# Reading a nanobody interface, one mutation at a time

The target was a GIY-YIG nuclease family protein from Flavobacteriaceae, possibly one domain of a longer protein. The family takes its name from a sequence motif found in many DNA-cutting enzymes.

Target sequence: MPYCYILYSPSKNTYYTGFTQTDLTDRISKHNSGFYDKTYSSYCNDWTLYLSIECNDVNQAIKIEKHIKRMKSKVYITNLKKYPEMVDKLLDL

The site combined three kinds of surface. Strand residues from Thr48 to Glu54, with Tyr3 and Tyr8, offered aromatic and aliphatic side chains beside polar ones. A helix contributed Leu24, Thr25, Ile28, Ser29 and Asn32. A third patch, Lys81 to Glu85, carried positive charge next to Tyr83 and Pro84.

The binder was a nanobody, numbered sequentially along the chain, with three binding loops: CDR1, CDR2 and CDR3.

Starting binder: QVQLVESGGGLVQVGGSLRLSCVVSGSISPHYVEGWYRQAPGKRREMVADIDSYGGKFYAGSVKGRFTISRDNAKKTSYLQMNNVKPEDTGVYYCRLVEIKTYWGQGTQVTVSS

Co-folded model of the target and the binder:
Amino acid sequence: MPYCYILYSPSKNTYYTGFTQTDLTDRISKHNSGFYDKTYSSYCNDWTLYLSIECNDVNQAIKIEKHIKRMKSKVYITNLKKYPEMVDKLLDL
Amino acid sequence: QVQLVESGGGLVQVGGSLRLSCVVSGSISPHYVEGWYRQAPGKRREMVADIDSYGGKFYAGSVKGRFTISRDNAKKTSYLQMNNVKPEDTGVYYCRLVEIKTYWGQGTQVTVSS
């Protein structure tokens, strides 16, 4: 089952958006261990799950990930958690 | 299957206190966010507070300093301690768990009376 996910780093006060078709737990652990060397996610080692969005297929997960990244907005990201109806709108894209 | 059951809602006087509980049944991922949301009549559901599996906490500005979220891992229970309540805190309070999937409880009514 594909997911679009958002991680938060308390130490850097920053967010990371990604998608996965595999186990999200393993994915977060790999981000924190530096497994994806030379990516933005390796900048931090204290990623926590901020939000996950279960998608119907991989194309939807990629589309939503790209949309969130395109916004380049911490306020948009925090509002996605604050207002669940915003996530519902993304699933309708 | 994961199920969430809220309890502790009811009538509380302005300035009073109330503690909400959310019990999680079933197995959950080691990476999760558990939170409390509320919905007043005619308003959209909005976040009040959440706590992640590492103890990180977020609060809505309107409740910061008055509400406290906590979790008892042994009981699989989160708590929302509501202190110094105001009329605008009236609404249905829902617990939410985000991990592999998103789960919602059925809601518990909180009514703040003057």
């Amino acid at each position: 089952m594909p997911y679009c996910y958002i991680l938060y780093s308390p130490s850097k006060n920053t967010y990371y958006t990604g998608f996965t078709q595999t186990d999200l737990t393993d994915r977060i652990s790999k981000h924190n261990s530096g497994f994806y060397d030379k990516t933005y996610s390796s900048y931090c080692n204290d990623w926590t799950l901020y939000l996950s969005i279960e998608c119907n297929d991989v194309n939807q997960a990629i589309k939503i990930e790209k949309h969130i990244k395109r916004m380049k907005s911490k306020v948009y990201i925090t509002n996605l958690k604050k207002y669940p109806e915003m996530v519902d709108k993304l699933l309708d894209l | 299957q994961v199920q969430l059951v809220e309890s502790g809602g009811g009538l509380v006087q302005v300035g009073g206190s109330l503690r909400l509980s959310c019990v999680v049944s079933g197995s959950i991922s080691p990476h999760y966010v558990e939170g409390w949301y509320r919905q007043a009549p005619g308003k959209r559901r909005e976040m009040v507070a959440d706590i992640d599996s590492y103890g990180g906490k977020f609060y809505a500005g309107s409740v910061k300093g008055r509400f406290t979220i906590s979790r008892d891992n042994a009981k699989k229970t989160s708590y929302l301690q509501m202190n110094n309540v105001k009329p605008e805190d009236t609404g249905v309070y829902y617990c939410r768990l985000v991990e592999i999937k998103t789960y919602w409880g059925q809601g518990t009514q909180v009514t703040v009376s003057s």

In this first baseline, CDR1 faced the target's helix, CDR2 and CDR3 covered the strands, and framework residues held the lysine-rich patch. Nothing here was measured: the structures were computed, and every effect described rests on how a structure prediction model scored the interface.

## 1. Histidine in place of Val98, isoleucine in place of Thr102

This mutant far underperformed the baseline in silico, so the baseline stayed. In CDR3, the binder's Val98 had rested against the target's Leu51 and Ser52, while Thr102 only grazed Ser52. Neither replacement could be placed reliably. Histidine is more polar than valine, which may have suited the contact with Leu51 poorly, but the two mutations were not separated.

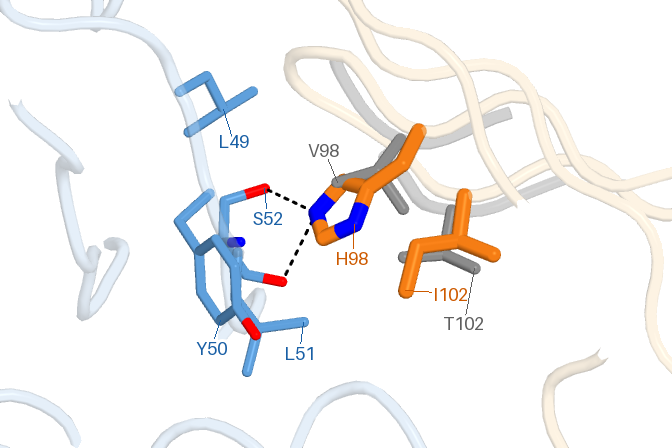
Histidine in place of Val98 and isoleucine in place of Thr102, with the old side chains in gray, the new ones in orange and the target's Leu49, Tyr50, Leu51 and Ser52 in blue. Dashes in these pictures mark polar contacts in a single prediction; only those that persist from model to model count as bonds in the text.

## 2. Arginine in place of Lys101

The mutation was predicted to be harmless, no more: the mutant matched the baseline and was not carried forward. Lys101, in CDR3, had packed against the target's Glu54. Arginine formed a salt bridge with that same residue, and the binder's Asp52 gained a hydrogen bond to Thr48. Both changes kept a positive charge beside a negative one, which probably explains why so little shifted.

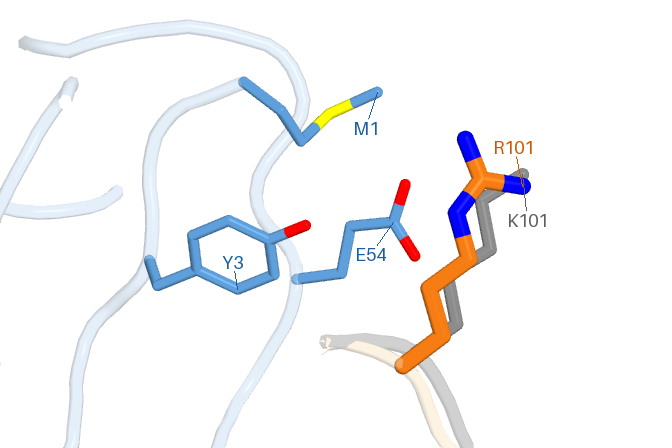
Arginine in place of Lys101, shown with the target's Met1, Tyr3 and Glu54.

## 3. Threonine in place of Ser29, asparagine in place of Arg96

The modelled interface deteriorated severely, and the baseline was kept. The binder's Ser29, in CDR1, had made a hydrogen bond to the target's Thr25; Arg96, in CDR3, had only marginal contact with Leu51 and Lys81. The mutant's pose was too uncertain to interpret. Threonine keeps serine's hydroxyl but is bulkier, so lost hydrogen-bonding ability is not an obvious explanation, and the blame cannot be divided.

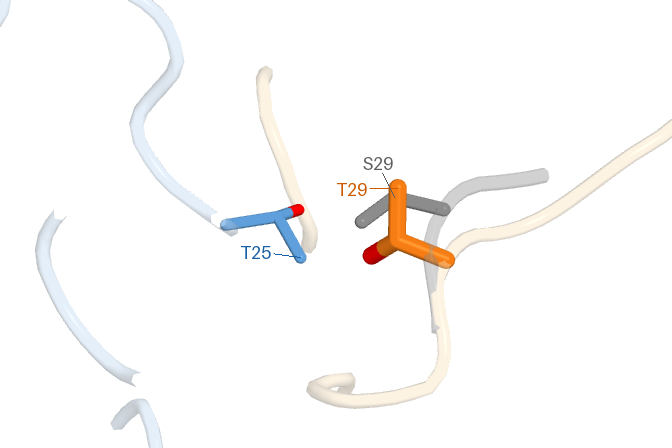
Threonine in place of Ser29, shown with the target's Thr25.

## 4. Phenylalanine in place of Tyr54, arginine in place of Lys101

Predicted affinity neither rose nor fell appreciably, and the baseline stood. In CDR2, phenylalanine packed against the target's Thr48 just as Tyr54 had. In CDR3, Arg101 again replaced packing on Glu54 with a salt bridge. Tyrosine and phenylalanine share an aromatic ring, which was probably enough for this contact.

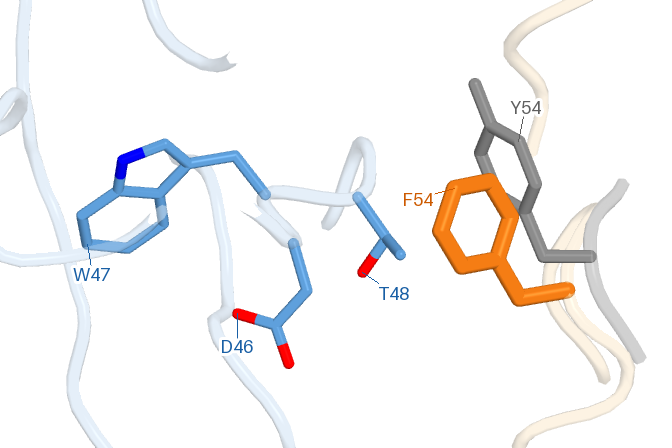
Phenylalanine in place of Tyr54, shown with the target's Asp46, Trp47 and Thr48.

## 5. Phenylalanine in place of Tyr54, aspartate in place of Lys101

This pair was predicted to be very harmful, and the baseline did not move. The contacts at stake were Tyr54 on the target's Thr48 and Lys101 on its Glu54, but neither new side chain had a dependable position. The same phenylalanine had been harmless alongside Arg101, so suspicion falls on aspartate, which would set a negative charge near Glu54. That remains an inference, since aspartate was not tried alone.

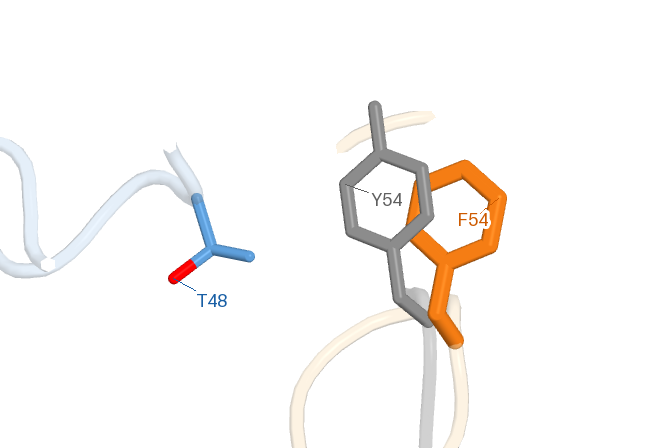
Phenylalanine in place of Tyr54, laid onto the earlier design's pose, with the target's Thr48.

## 6. Proline in place of Ser29

This single mutation made the modelled interaction much weaker, leaving the baseline unchanged. The binder's Ser29 had hydrogen-bonded to the target's Thr25. Proline has no side-chain group able to do so, a likely contributor to the fall, although the mutant gave no trustworthy pose to confirm it.

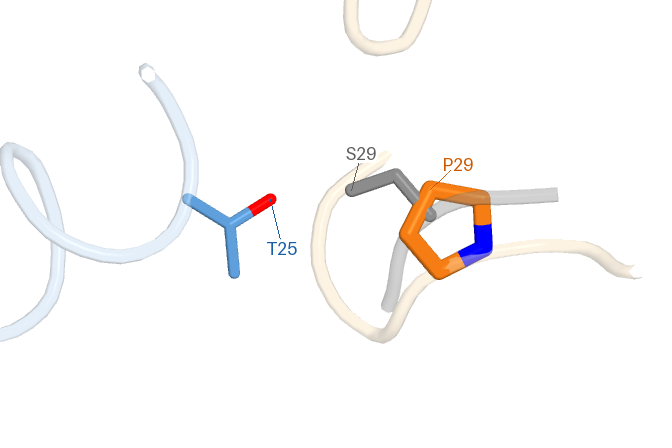
Proline in place of Ser29, shown with the target's Thr25.

## 7. Asparagine in place of His31

The mutant performed about as well as the baseline, which was retained. His31, in CDR1, had packed on the target's Thr25 and Ile28; asparagine kept only the contact with Ile28. Both side chains are polar, and the smaller one apparently gave up some contact without a noticeable predicted cost.

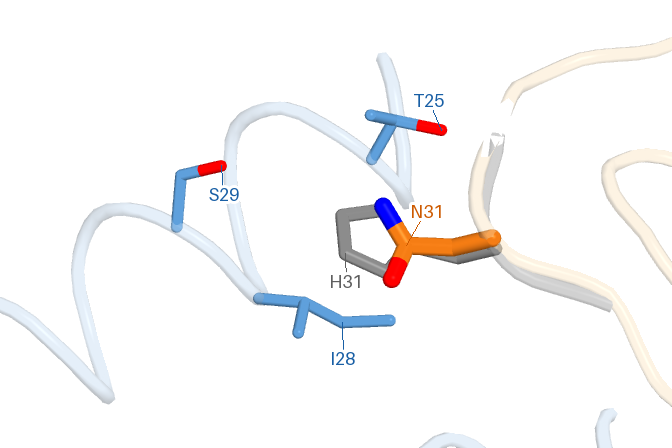
Asparagine in place of His31, shown with the target's Thr25, Ile28 and Ser29.

## 8. Tyrosine in place of His31, isoleucine in place of Val98

The mutant outperformed the baseline by a wide margin in silico and became the new baseline. In CDR1, Tyr31 kept the packing on the target's Thr25 and Ile28 and added a hydrogen bond to its Ser29. In CDR3, Ile98 exchanged the old contacts with Leu51 and Ser52 for packing on Leu49, Leu51 and Lys81. Contacts from the binder's Val33 to Leu49 and Met47 to Lys81 were lost. Tyrosine's ring and hydroxyl, and isoleucine's extra bulk, both plausibly helped, but their shares are unknown.

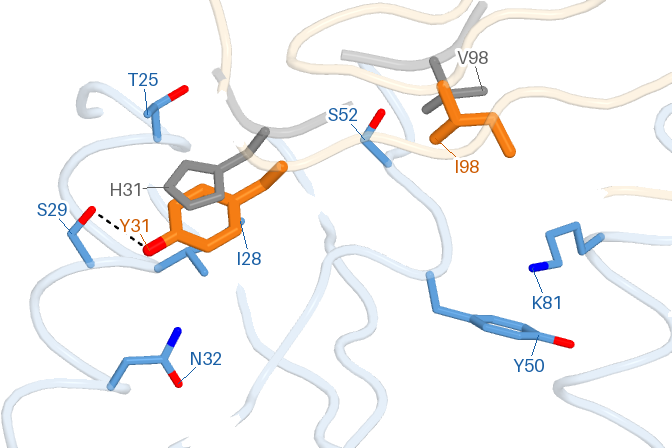
Tyrosine in place of His31 and isoleucine in place of Val98, shown with the target's Thr25, Ile28, Ser29, Asn32, Tyr50, Ser52 and Lys81.

## 9. Phenylalanine in place of Ile98, isoleucine in place of Thr102

Predicted affinity fell sharply, and the baseline with Ile98 remained. Ile98 had been packing on the target's Leu49, Leu51 and Lys81, while Thr102 barely met Ser52. No reliable arrangement emerged for the mutant. Phenylalanine is hydrophobic too, so its larger size may have been the problem, though the change at Thr102 clouds the reading.

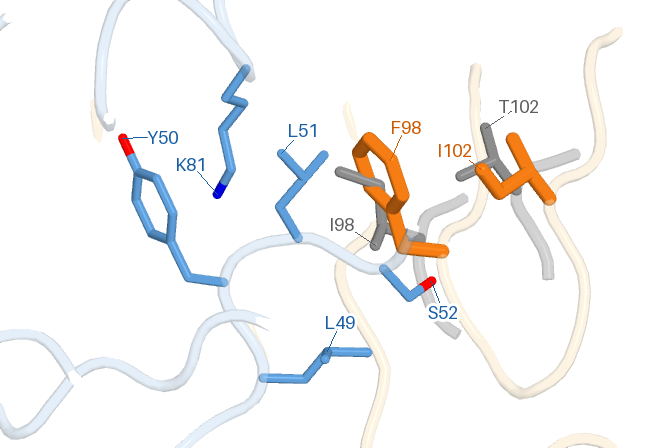
Phenylalanine in place of Ile98 and isoleucine in place of Thr102, shown with the target's Leu49, Tyr50, Leu51, Ser52 and Lys81.

## 10. Methionine in place of Ile100, tyrosine in place of Lys101

The modelled interface became far worse, so nothing was carried forward. Ile100, in CDR3, had packed on the target's Tyr3 while its backbone hydrogen-bonded to Ser52; neighboring Lys101 had packed on Glu54. The new contacts could not be read with confidence. Tyrosine removed a positive charge near Glu54, a possible factor, but methionine changed at the same time.

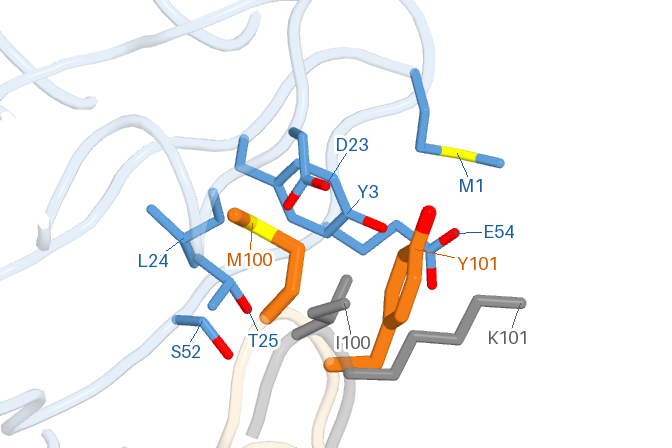
Methionine in place of Ile100 and tyrosine in place of Lys101, laid onto the earlier design's pose, with the target's Met1, Tyr3, Asp23, Leu24, Thr25, Ser52 and Glu54.

## 11. Glutamate in place of Asp52, alanine in place of Ile98

This mutant was predicted to be far weaker than the baseline, which stayed in place. Asp52, in CDR2, had only light contact with the target's Thr48, whereas Ile98 packed on Leu49, Leu51 and Lys81. Alanine is too small to replace all of isoleucine's hydrophobic surface, a reasonable suspect, but the pose was unclear and glutamate's part is unresolved.

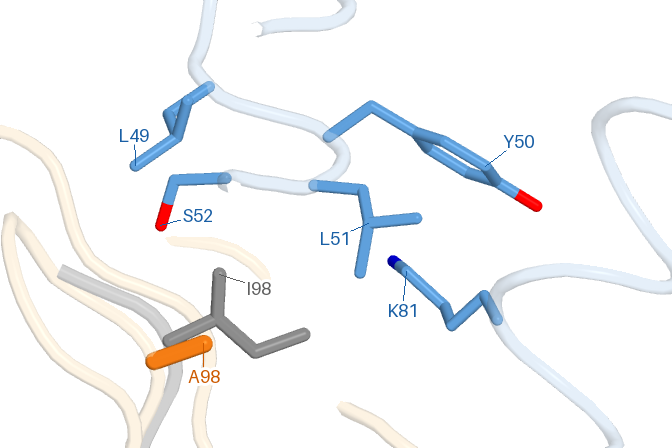
Alanine in place of Ile98, shown with the target's Leu49, Tyr50, Leu51, Ser52 and Lys81.

## 12. Asparagine in place of Ile98, glycine in place of Thr102

The pair was predicted to be strongly harmful, and the baseline held. Here the new contacts were visible: Asn98 hydrogen-bonded to both the backbone and the side chain of the target's Ser52, but Ile98's packing on Leu49, Leu51 and Lys81 was gone. The backbone hydrogen bond from the binder's Ile100 to Ser52 also disappeared, while Met47 gained contact with Lys81. The new polar contacts seemingly did not repay the lost hydrophobic ones, with glycine's role unknown.

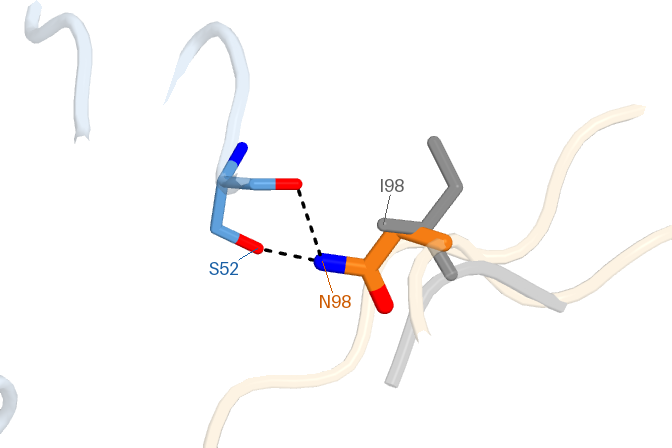
Asparagine in place of Ile98, with the old binder laid onto the new pose and the target's Ser52 drawn.

## 13. Proline in place of Ile100

This single mutation improved the modelled interface clearly, and the mutant became the new baseline. Pro100 still packed on the target's Tyr3, added Leu24, and kept the backbone hydrogen bond to Ser52. Met47 regained Lys81, but elsewhere Ile98 lost its contact with Lys81, Glu99 its backbone hydrogen bond to Ser52, and Lys101 its packing on Glu54. Proline's nonpolar surface suits Tyr3 and Leu24, which may have outweighed those losses.

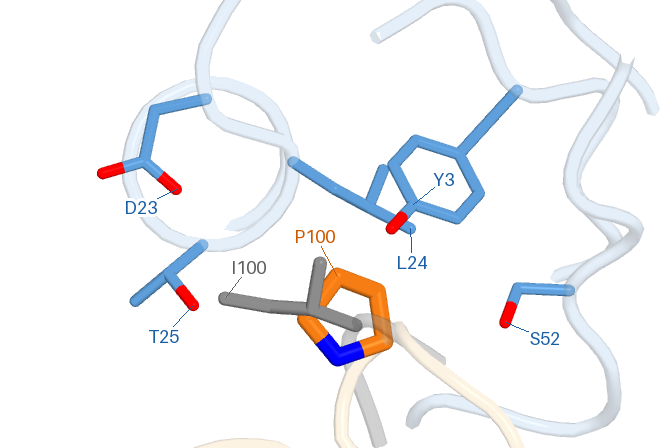
Proline in place of Ile100, shown with the target's Tyr3, Asp23, Leu24, Thr25 and Ser52.

## 14. Isoleucine in place of Phe58, phenylalanine in place of Lys101

The mutant fell far short of the baseline in silico and was dropped. Phe58, in CDR2, had packed on the target's Tyr8 and Tyr50; Lys101 now made only slight contact with Tyr3 and Glu54. Neither replacement settled into a credible pose. Losing an aromatic ring beside two tyrosines may have hurt, as may losing the lysine's charge; the test could not tell them apart.

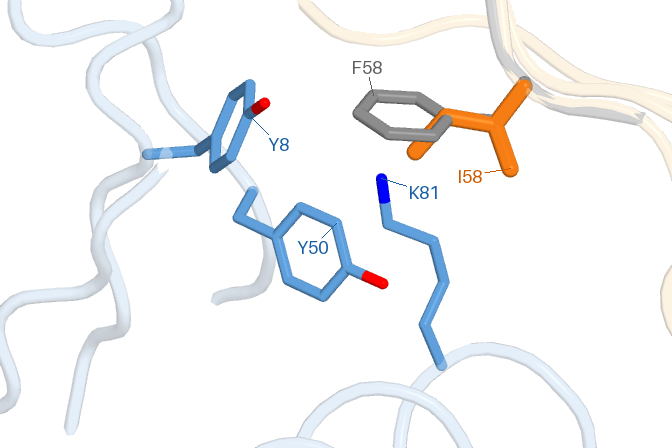
Isoleucine in place of Phe58, laid onto the earlier design's pose, with the target's Tyr8, Tyr50 and Lys81.

## 15. Serine in place of Val33, leucine in place of Asp52

Together these mutations were predicted to be helpful, a plain gain that made this mutant the new baseline. In CDR1, Val33 had made only faint contact with the target's Leu49, Tyr50 and Lys81; Ser33 hydrogen-bonded to Lys81. In CDR2, Asp52 had packed on Thr48, whereas Leu52 packed on Tyr8 and Tyr50. The binder's Tyr54 also reached Tyr8, while packing by Met47 and Asp50 on Lys81, and by Phe58 on Tyr50, was lost. Leucine's hydrophobic side chain suits the two tyrosines, but the gain belongs to the pair.

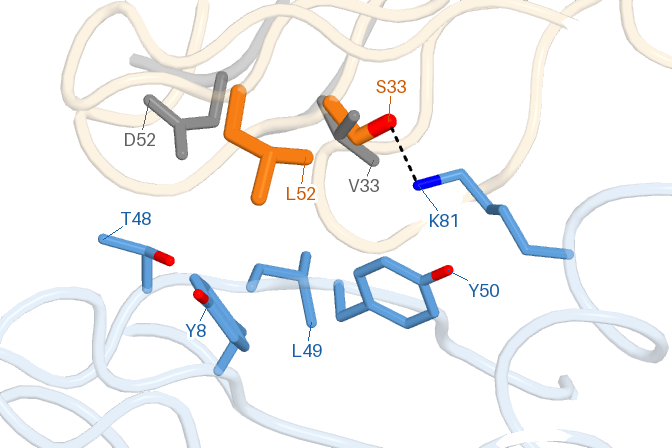
Leucine in place of Asp52 and serine in place of Val33, shown with the target's Tyr8, Thr48, Leu49, Tyr50 and Lys81.

## 16. Glutamate in place of Ser33, tyrosine in place of Phe58

The modelled interaction got weaker, and the baseline was left as it was. Glu33 formed a salt bridge with the target's Lys81 in place of Ser33's hydrogen bond, and Tyr58 gained packing and a hydrogen bond at Lys82. Met47 also met Lys81 again. Yet the binder's Ser29 lost its hydrogen bond to Thr25, Tyr31 its bond to Asn32, and Leu52 its packing on Tyr8. Those losses may have outweighed the new polar contacts.

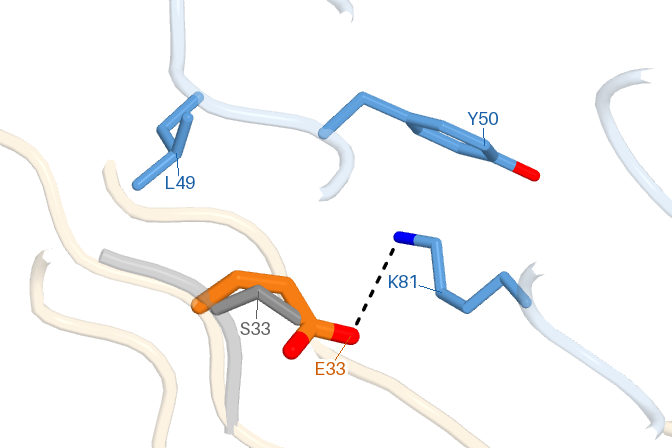
Glutamate in place of Ser33, shown with the target's Leu49, Tyr50 and Lys81.

## What this target wants from a binder

The best design overall was the mutant with Ser33 and Leu52, which also carried Tyr31, Ile98 and Pro100. It was predicted to be far better than the starting binder.

Final binder: QVQLVESGGGLVQVGGSLRLSCVVSGSISPYYSEGWYRQAPGKRREMVADILSYGGKFYAGSVKGRFTISRDNAKKTSYLQMNNVKPEDTGVYYCRLIEPKTYWGQGTQVTVSS

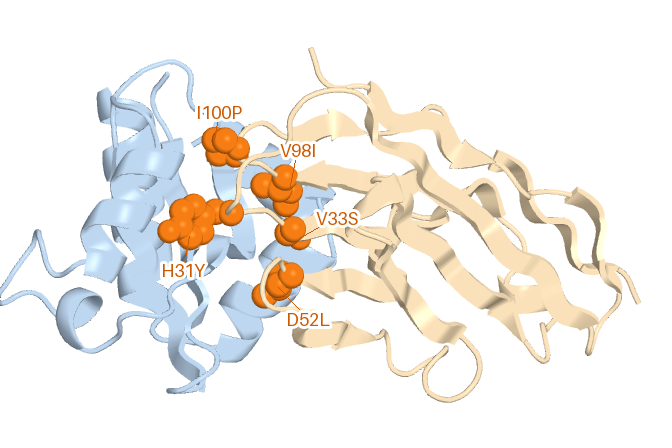
The whole final complex, with the target in pale blue, the binder in pale orange and the side chains that differ from the start as orange spheres.

In CDR1, the predictions favor keeping Ser29 near the target's Thr25: proline alone was very harmful, and threonine failed in a pair. Tyrosine at position 31 looks attractive against the helix, although its gain came together with Ile98. Serine at 33 fits beside Lys81; glutamate's salt bridge there did not bring a better mutant.

In CDR2, they favor a hydrophobic residue at 52 facing Tyr8 and Tyr50, with the caveat that leucine arrived alongside Ser33. An aromatic residue at 54 seems sufficient. Phe58 is best left alone for now, since both mutants that changed it did worse, each with a second mutation.

In CDR3, position 98 appears to want a mid-sized aliphatic side chain against Leu49 and Leu51. Histidine, asparagine, alanine and phenylalanine all accompanied large losses, always in pairs. Proline at 100 has the clearest support, having improved the prediction alone. At 101, lysine or arginine is the cautious choice near Glu54; mutants with aspartate, tyrosine or phenylalanine there all did far worse, again in pairs.

The framework contacts with the target's Lys81 to Glu85 persisted into the final design and deserve preserving, though none was tested directly. Above all, the predictions warn against trading hydrophobic packing on the strands for new polar contacts: an added hydrogen bond or salt bridge did not reliably improve the whole interface.